A binder at this site faces a chemical mosaic: helices rich in acidic side chains lie beside arginines, histidines and small hydrophobic patches. It has to cover the nonpolar surface without stranding the charges nearby. The target is a PAS domain-containing protein from Dongia, possibly just one domain of it, and the binder is a nanobody.

Target sequence: MTAWADLSRSRSARVKALDAWWQSCAGDSLPDRADFDPSTFTPLLPFLLLSEVEQPFRLRYRLIGTAVRDVAGSNFAGRYLDEILPNSAEEEPWLDHYHTAYETARPLYGSCRIRTLSGGHTEYEFGIWPLGHRQGAHQDVAPIGAEAVRQFIGLEDYGDWRGRVRPLRDELADWQYALQAGAGATAPRLPR

Starting nanobody: QVQLQESGGGLVQPGGSLRLSCAASGSILSRSPQGWYRQVPGKERELVATISSSGFTYFADSARGRFTISRGNAKNTVYLQMNNLKPEDTAVYYCWSSKYKRRLEKTWGQGTQVTVSS

This is the structural model for those sequences.
């Protein structure tokens, strides 16, 4: 799993499209979720994750796109990120990535390898974009830094996932999602 | 309880270099996300650099290419190497460390003054 500070290494049209939206809305303040029009980005919706940030920082998923859900083999909407990770939160790349994007109030990009049901691997690109609450032109003081971050929109570009990765049907999905996201294959050590 | 102590600040001419150090007393510094903020009087703190628990680094645009951040785990210390300093870099620099249990908890140092003037 690799994280990037910019898109110079990206080959994902979906990641680039969402980033272009985020950059067009960002100025002195973070984009608001209300600035995102789903009807404009219909091809991205299966790959999206929406999450909310609690203070002190804790991240809870609200919406999970159908491709993300199918690849993970479970619907983890409503769950906290730290609840779906296998081991110590300190050693999990996803917590590290979201925490970095929270602290910087900047997008974070990267790629991750994921196992397939056939026993092979595939790679996907991802992005994590911080969102805030913008009050419009009435208030000219823009929050900067971590305190401005209220939500994240994420994108995990699995490509043509229906033809390459089969959904896992079993009740093991929480562990298998953490295994897929973590790239570390720590499944045998997770207690239930 | 972790306590943080910054050192290495001072007066430097434009184009000069400084190396800030952040020493932690206590445990688990190598497992914690850490970084540097700076504050100009009358303004809010501004992120300068972060280093994640896994070693991923991030820099503010104003610092990118001029500053580096590193961790000396054997010494329980984080360093900020600042090169090609400009008057705009004049500020109090604060080290921070975070500990993630279920929620993120930050600890801050007392700050070290960096002044860049001719």

All structures and binding outcomes here are computed predictions, and none is an assay measurement. Numbering runs sequentially along each chain, not by an antibody scheme. Every mutation is made in the nanobody, on the current lead, and target residues are always identified as the target's.

How does the starting design respond to Y58I+R102G?

Prediction: The pair is predicted to be damaging. In CDR2, Y58 rests against the target's T104 and R106, while R102 in CDR3 lies along the target's similarly charged R58. The mutant has no reliable pose, so neither the smaller side chain at 58 nor the missing one at 102 can be singled out. The starting design remains the current lead.

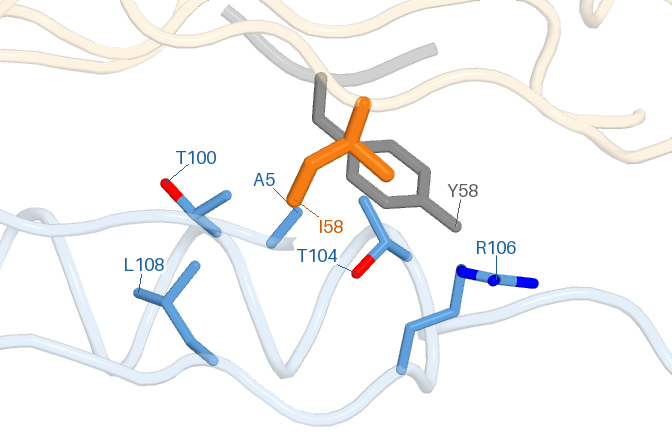
Y58I near the target's T104 and R106, with the old side chain gray, the new one orange and target residues blue. The close-ups each come from a single predicted structure, whose polar contacts are dashed; the text goes by what most predictions agree on, which may be fewer bonds.

What does F56I+Y58I do in CDR2?

Prediction: This combination is predicted to be advantageous and becomes the current lead. F56 covers the target's A3, W4, T100 and L108, of which I56 keeps A3 and L108. I58 retains the target's T104 and exchanges R106 for A5. The nanobody's T50 and S52 also gain contact with the target's T104 and T100, respectively. Replacing two rings with compact hydrophobes may let the loop sit closer, though the credit cannot be divided.

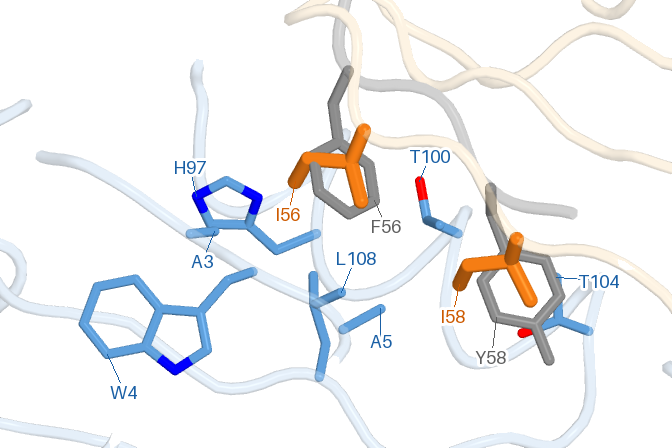
F56I+Y58I with the target's A3, W4, A5, T100, T104 and L108.

What follows from S52Y+Y100L?

Prediction: Severe damage is predicted, and the design is dropped. S52 sits against the target's T100. Y100, in CDR3, touches the target's F57, A89 and L95 and hydrogen-bonds to its D82. No dependable complex emerges. Tyrosine could crowd position 52, and leucine cannot supply that hydrogen bond, so either may be responsible.

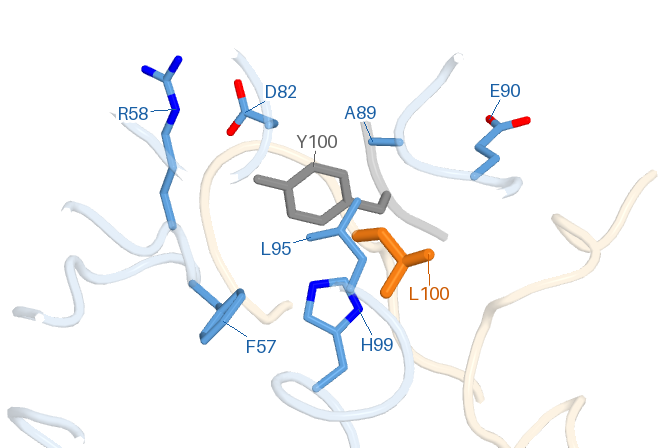
Y100L laid onto the earlier design's pose, near the target's F57, D82 and L95.

How does K106V fare?

Prediction: On its own, it is predicted to be highly damaging. K106 in CDR3 packs against the target's E103 and forms a salt bridge with it. Valine is short and uncharged, and the binding pose becomes uncertain, suggesting that this ion pair helps anchor the nanobody. Lysine stays.

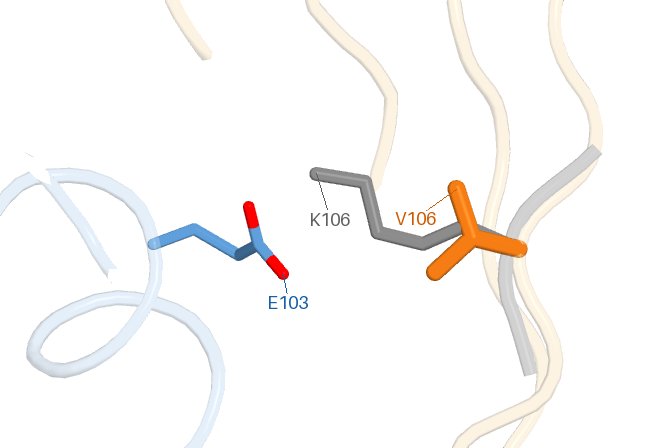
K106V beside the target's E103.

What about W96R?

Prediction: The mutation is predicted to be damaging and is not kept. W96 in CDR3 leans on the target's E103. Arginine makes a salt bridge there instead, and the nanobody's Y37 gains a hydrogen bond to the same glutamate, while its P33 loses the target's T100. With K106 already paired to that acid in the current lead, another charge may be worth less than the broad tryptophan ring.

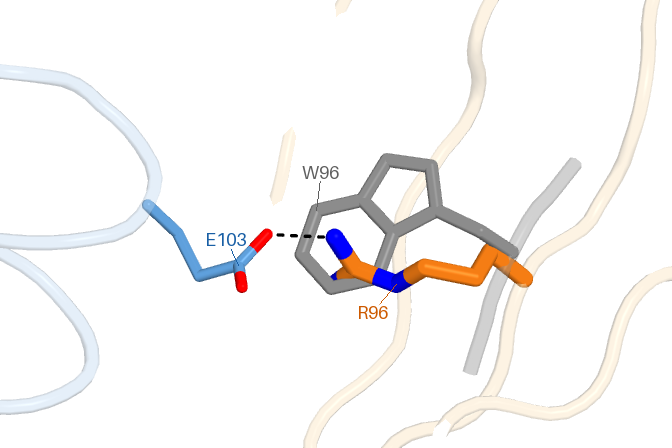
W96R beside the target's E103.

What is the effect of S52Y+R103V?

Prediction: The pair is predicted to be very damaging, leaving the current lead in place. S52 touches the target's T100. R103 in CDR3 forms a salt bridge with the target's E54 and a hydrogen bond to its P56 backbone, despite lying near its R58. Valine can make neither side-chain bond, and no convincing pose results. Both designs containing S52Y suffer, but each carries another mutation.

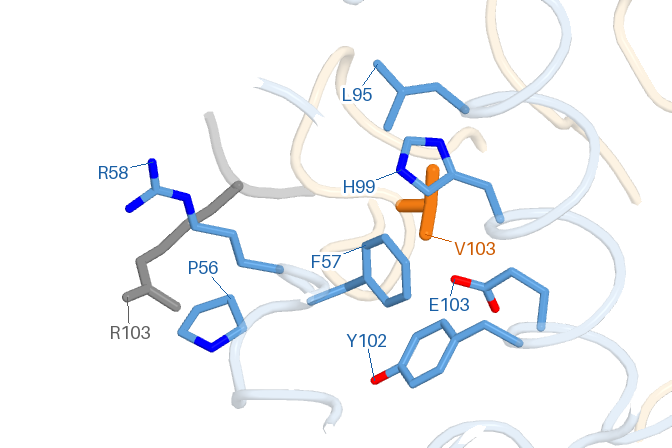
R103V laid onto the earlier design's pose, near the target's P56, F57 and R58.

How does L104I+K106E affect CDR3?

Prediction: A strongly damaging effect is predicted, so neither mutation advances. L104 contacts the target's F57, H99 and Y102, with a backbone hydrogen bond to that F57. The mutant cannot be placed reliably. K106E would turn the salt bridge with the target's E103 into repulsion, making it the likelier cause given the K106V result.

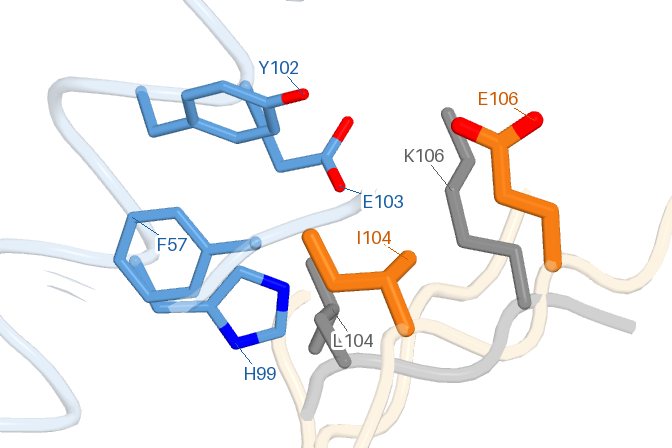
L104I+K106E with the target's F57, H99, Y102 and E103.

What happens with P33G+Y100E?

Prediction: This design is set aside, as the mutations are predicted to be severely damaging. P33 in CDR1 rests on the target's H99 and T100, and Y100 spans the patch around the target's F57, D82 and L95. Neither replacement holds a consistent contact, and the nanobody's R103 loses its bonds to the target's E54 and P56, although a few contacts appear elsewhere. Glycine offers no side chain and glutamate seems ill suited to a hydrophobic patch bordered by an acid, but their shares are unknown.

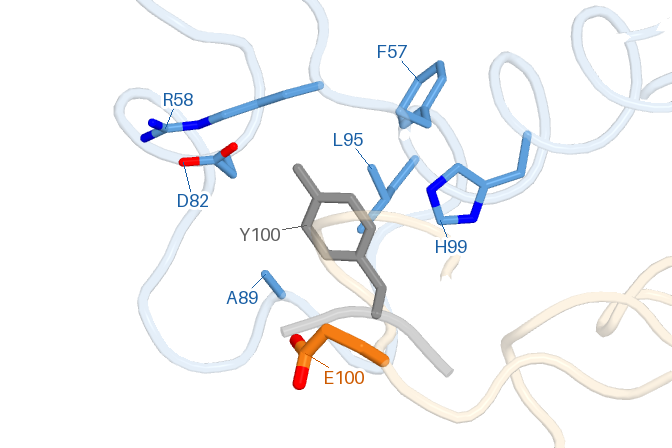
Y100E near the target's F57, D82, A89 and L95.

Does R102K change anything?

Prediction: It is predicted to be tolerated, with no clear gain, so arginine is retained. Lysine lies against the target's R58 just as arginine does, preserving both the contact and the closeness of two positive charges.

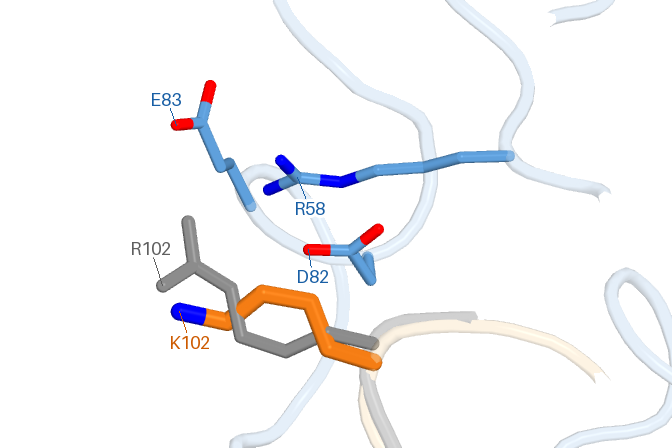
R102K near the target's R58, D82 and E83.

What comes of S53I?

Prediction: S53I is predicted to be advantageous and joins the current lead. In CDR2, S53 hydrogen-bonds to the target's D96 through both backbone and side chain. Isoleucine keeps the backbone bond and replaces the other with packing, while neighboring S54 adds its own backbone bond to that aspartate. Contacts shift elsewhere too, including a new hydrogen bond from the nanobody's Y37 to the target's E103. The hydroxyl appears dispensable when the backbone can satisfy the acid.

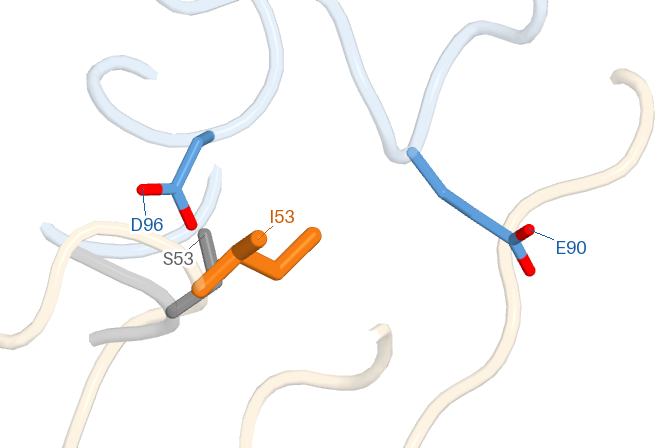
S53I with the target's E90 and D96.

Where does S52D+F59W lead?

Prediction: The pair is predicted to be highly damaging and is discarded. S52 now hydrogen-bonds to the target's D96, and the backbone of F59, also in CDR2, bonds to the target's R106. The mutant lacks a trustworthy pose. Aspartate at 52 would put one acid against another, though the bulkier tryptophan may contribute.

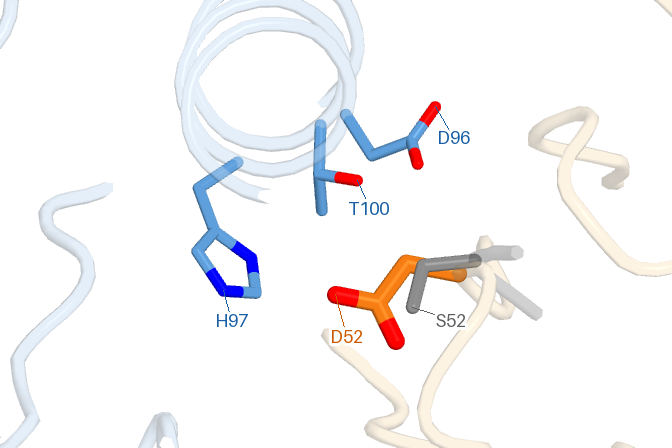
S52D near the target's D96, H97 and T100.

And I56S+L104T?

Prediction: Heavy damage is predicted, and the current lead stands. I56 covers the target's A3 and L108, while L104 lies on the target's F57 and H99. Both become smaller and polar, and no settled pose is found. Lost hydrophobic packing is a plausible reason, at either position or both.

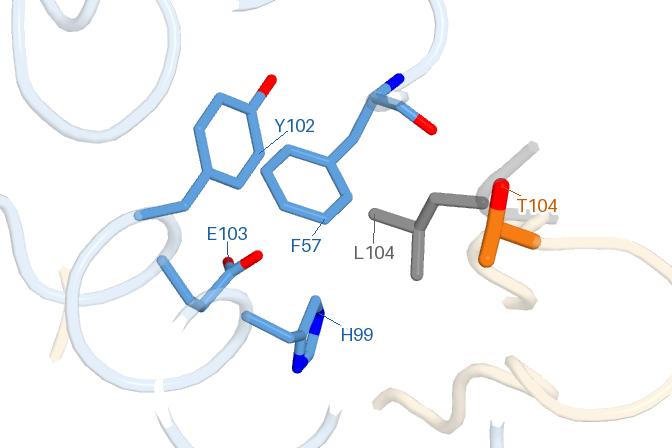
L104T laid onto the earlier design's pose, near the target's F57, H99 and Y102.

What does L104I do alone?

Prediction: The swap is predicted to be tolerated but is not adopted. Isoleucine preserves the packing on the target's F57 and H99, as well as the backbone hydrogen bond. This strengthens the suspicion against K106E in the earlier pair, although that design builds on a different lead.

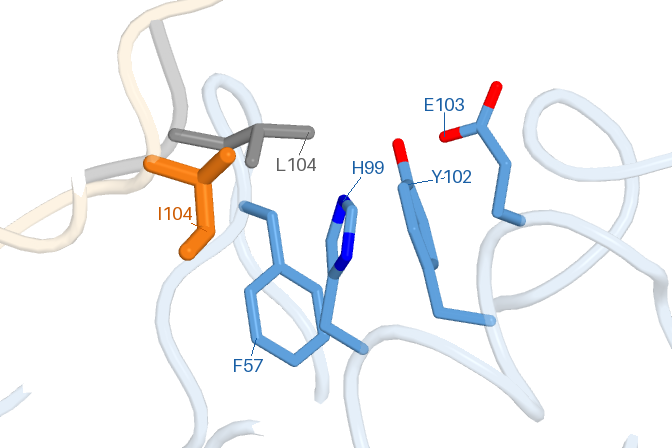
L104I with the target's F57, H99 and Y102.

How about R31K+L104I?

Prediction: Together they are predicted to be tolerated, and the current lead is unchanged. I104 again reproduces leucine's contacts. R31 in CDR1 forms a salt bridge with the target's E91, whereas lysine finds no lasting partner, so that bridge appears to matter little.

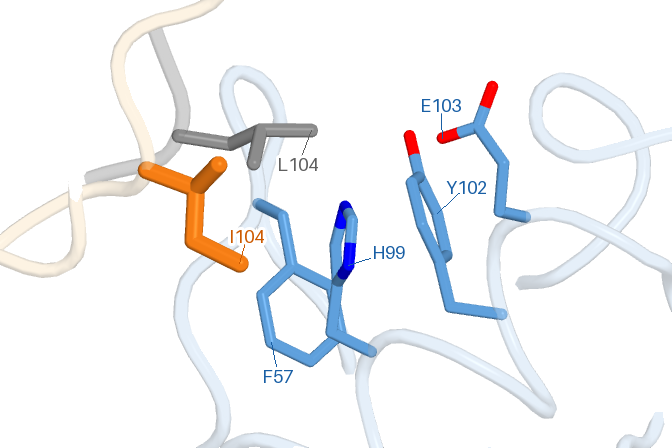
L104I near the target's F57, H99, Y102 and E103.

What results from I58D+K106Y?

Prediction: These mutations are predicted to be very damaging, and both are left behind. Aspartate brings a charge to where I58 meets the target's A5 and T104, and tyrosine removes the charge that pairs with the target's E103. The pose is unresolved. Since losing K106 is costly by itself, this says little about I58D.

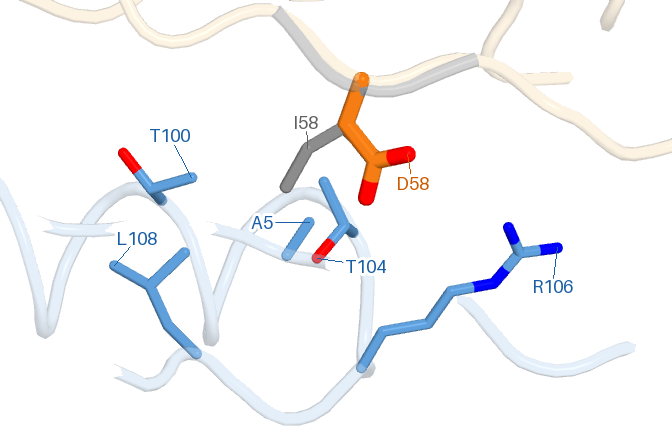
I58D near the target's A5, T104 and R106.

What difference does I58F make?

Prediction: Very little, as it is predicted to be tolerated, and isoleucine stays. Phenylalanine keeps the target's T104 and reaches its R106 instead of A5, much like the original tyrosine. The nanobody's F59 and Y100 lose their hydrogen bonds to the target's R106 and D82, respectively. The contacts do not explain why this costs so little.

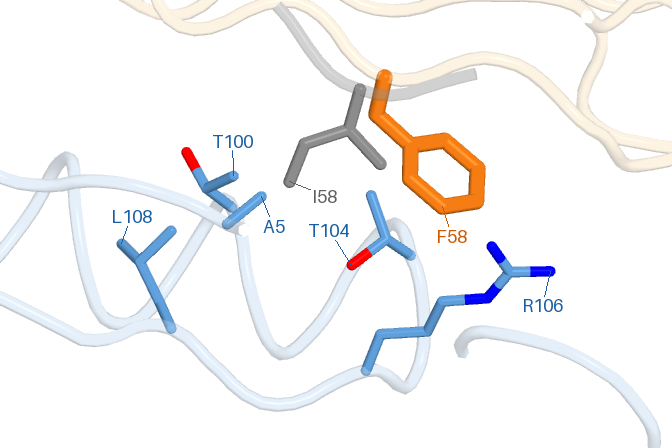
I58F with the target's A5, T104 and R106.

How does P33V fare in CDR1?

Prediction: An advantageous effect is predicted, making this the current lead. Valine rests on the target's H99, as proline does. Elsewhere, the nanobody's S98 gains hydrogen bonds to the target's H99 and E103, and framework R45 forms a salt bridge with the target's E147. The nanobody's Y37, I56 and W96 each give up a contact. Removing proline's backbone constraint may allow the interface to resettle.

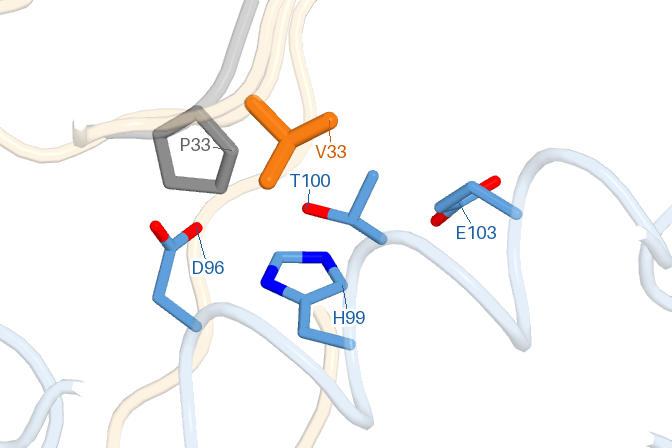
P33V with the target's D96, H99, T100 and E103.

The best design overall carries P33V+S53I+F56I+Y58I. Its modelled interface is confident, and it is predicted to be far better than the starting nanobody.

Final sequence: QVQLQESGGGLVQPGGSLRLSCAASGSILSRSVQGWYRQVPGKERELVATISISGITIFADSARGRFTISRGNAKNTVYLQMNNLKPEDTAVYYCWSSKYKRRLEKTWGQGTQVTVSS

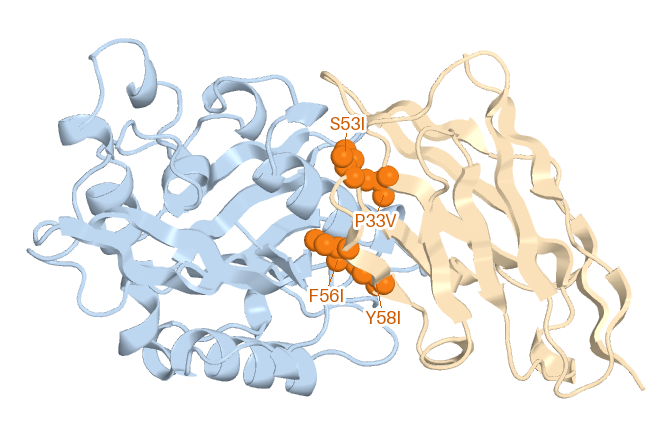
The final complex, with the target pale blue, the nanobody pale orange and side chains that differ from the start as orange spheres.

What does this target want from a binder?

The predictions favor hydrophobic packing combined with well-placed polar partners for the target's D96 and E103. Lysine at nanobody position 106 has the clearest support, pairing with the target's E103, where W96 and S98 also make contact. In CDR2, S52 and the backbone at 53 and 54 bond to the target's D96. Isoleucine suits 53, and isoleucines at 56 and 58 cover the target's A3, W4, A5 and T104, with phenylalanine also acceptable at 58. Valine at 33 and leucine or isoleucine at 104 suit the target's H99, and position 104 also covers its F57. Y100 sits by the target's F57, L95 and D82 and seems worth keeping, though it is never mutated alone.

The predictions argue against removing the positive charge at 106 or replacing W96 with arginine. Less certainly, because the evidence comes from paired mutations, they disfavor bulk or acid at 52, small polar residues at 56 and 104, and glutamate at 100.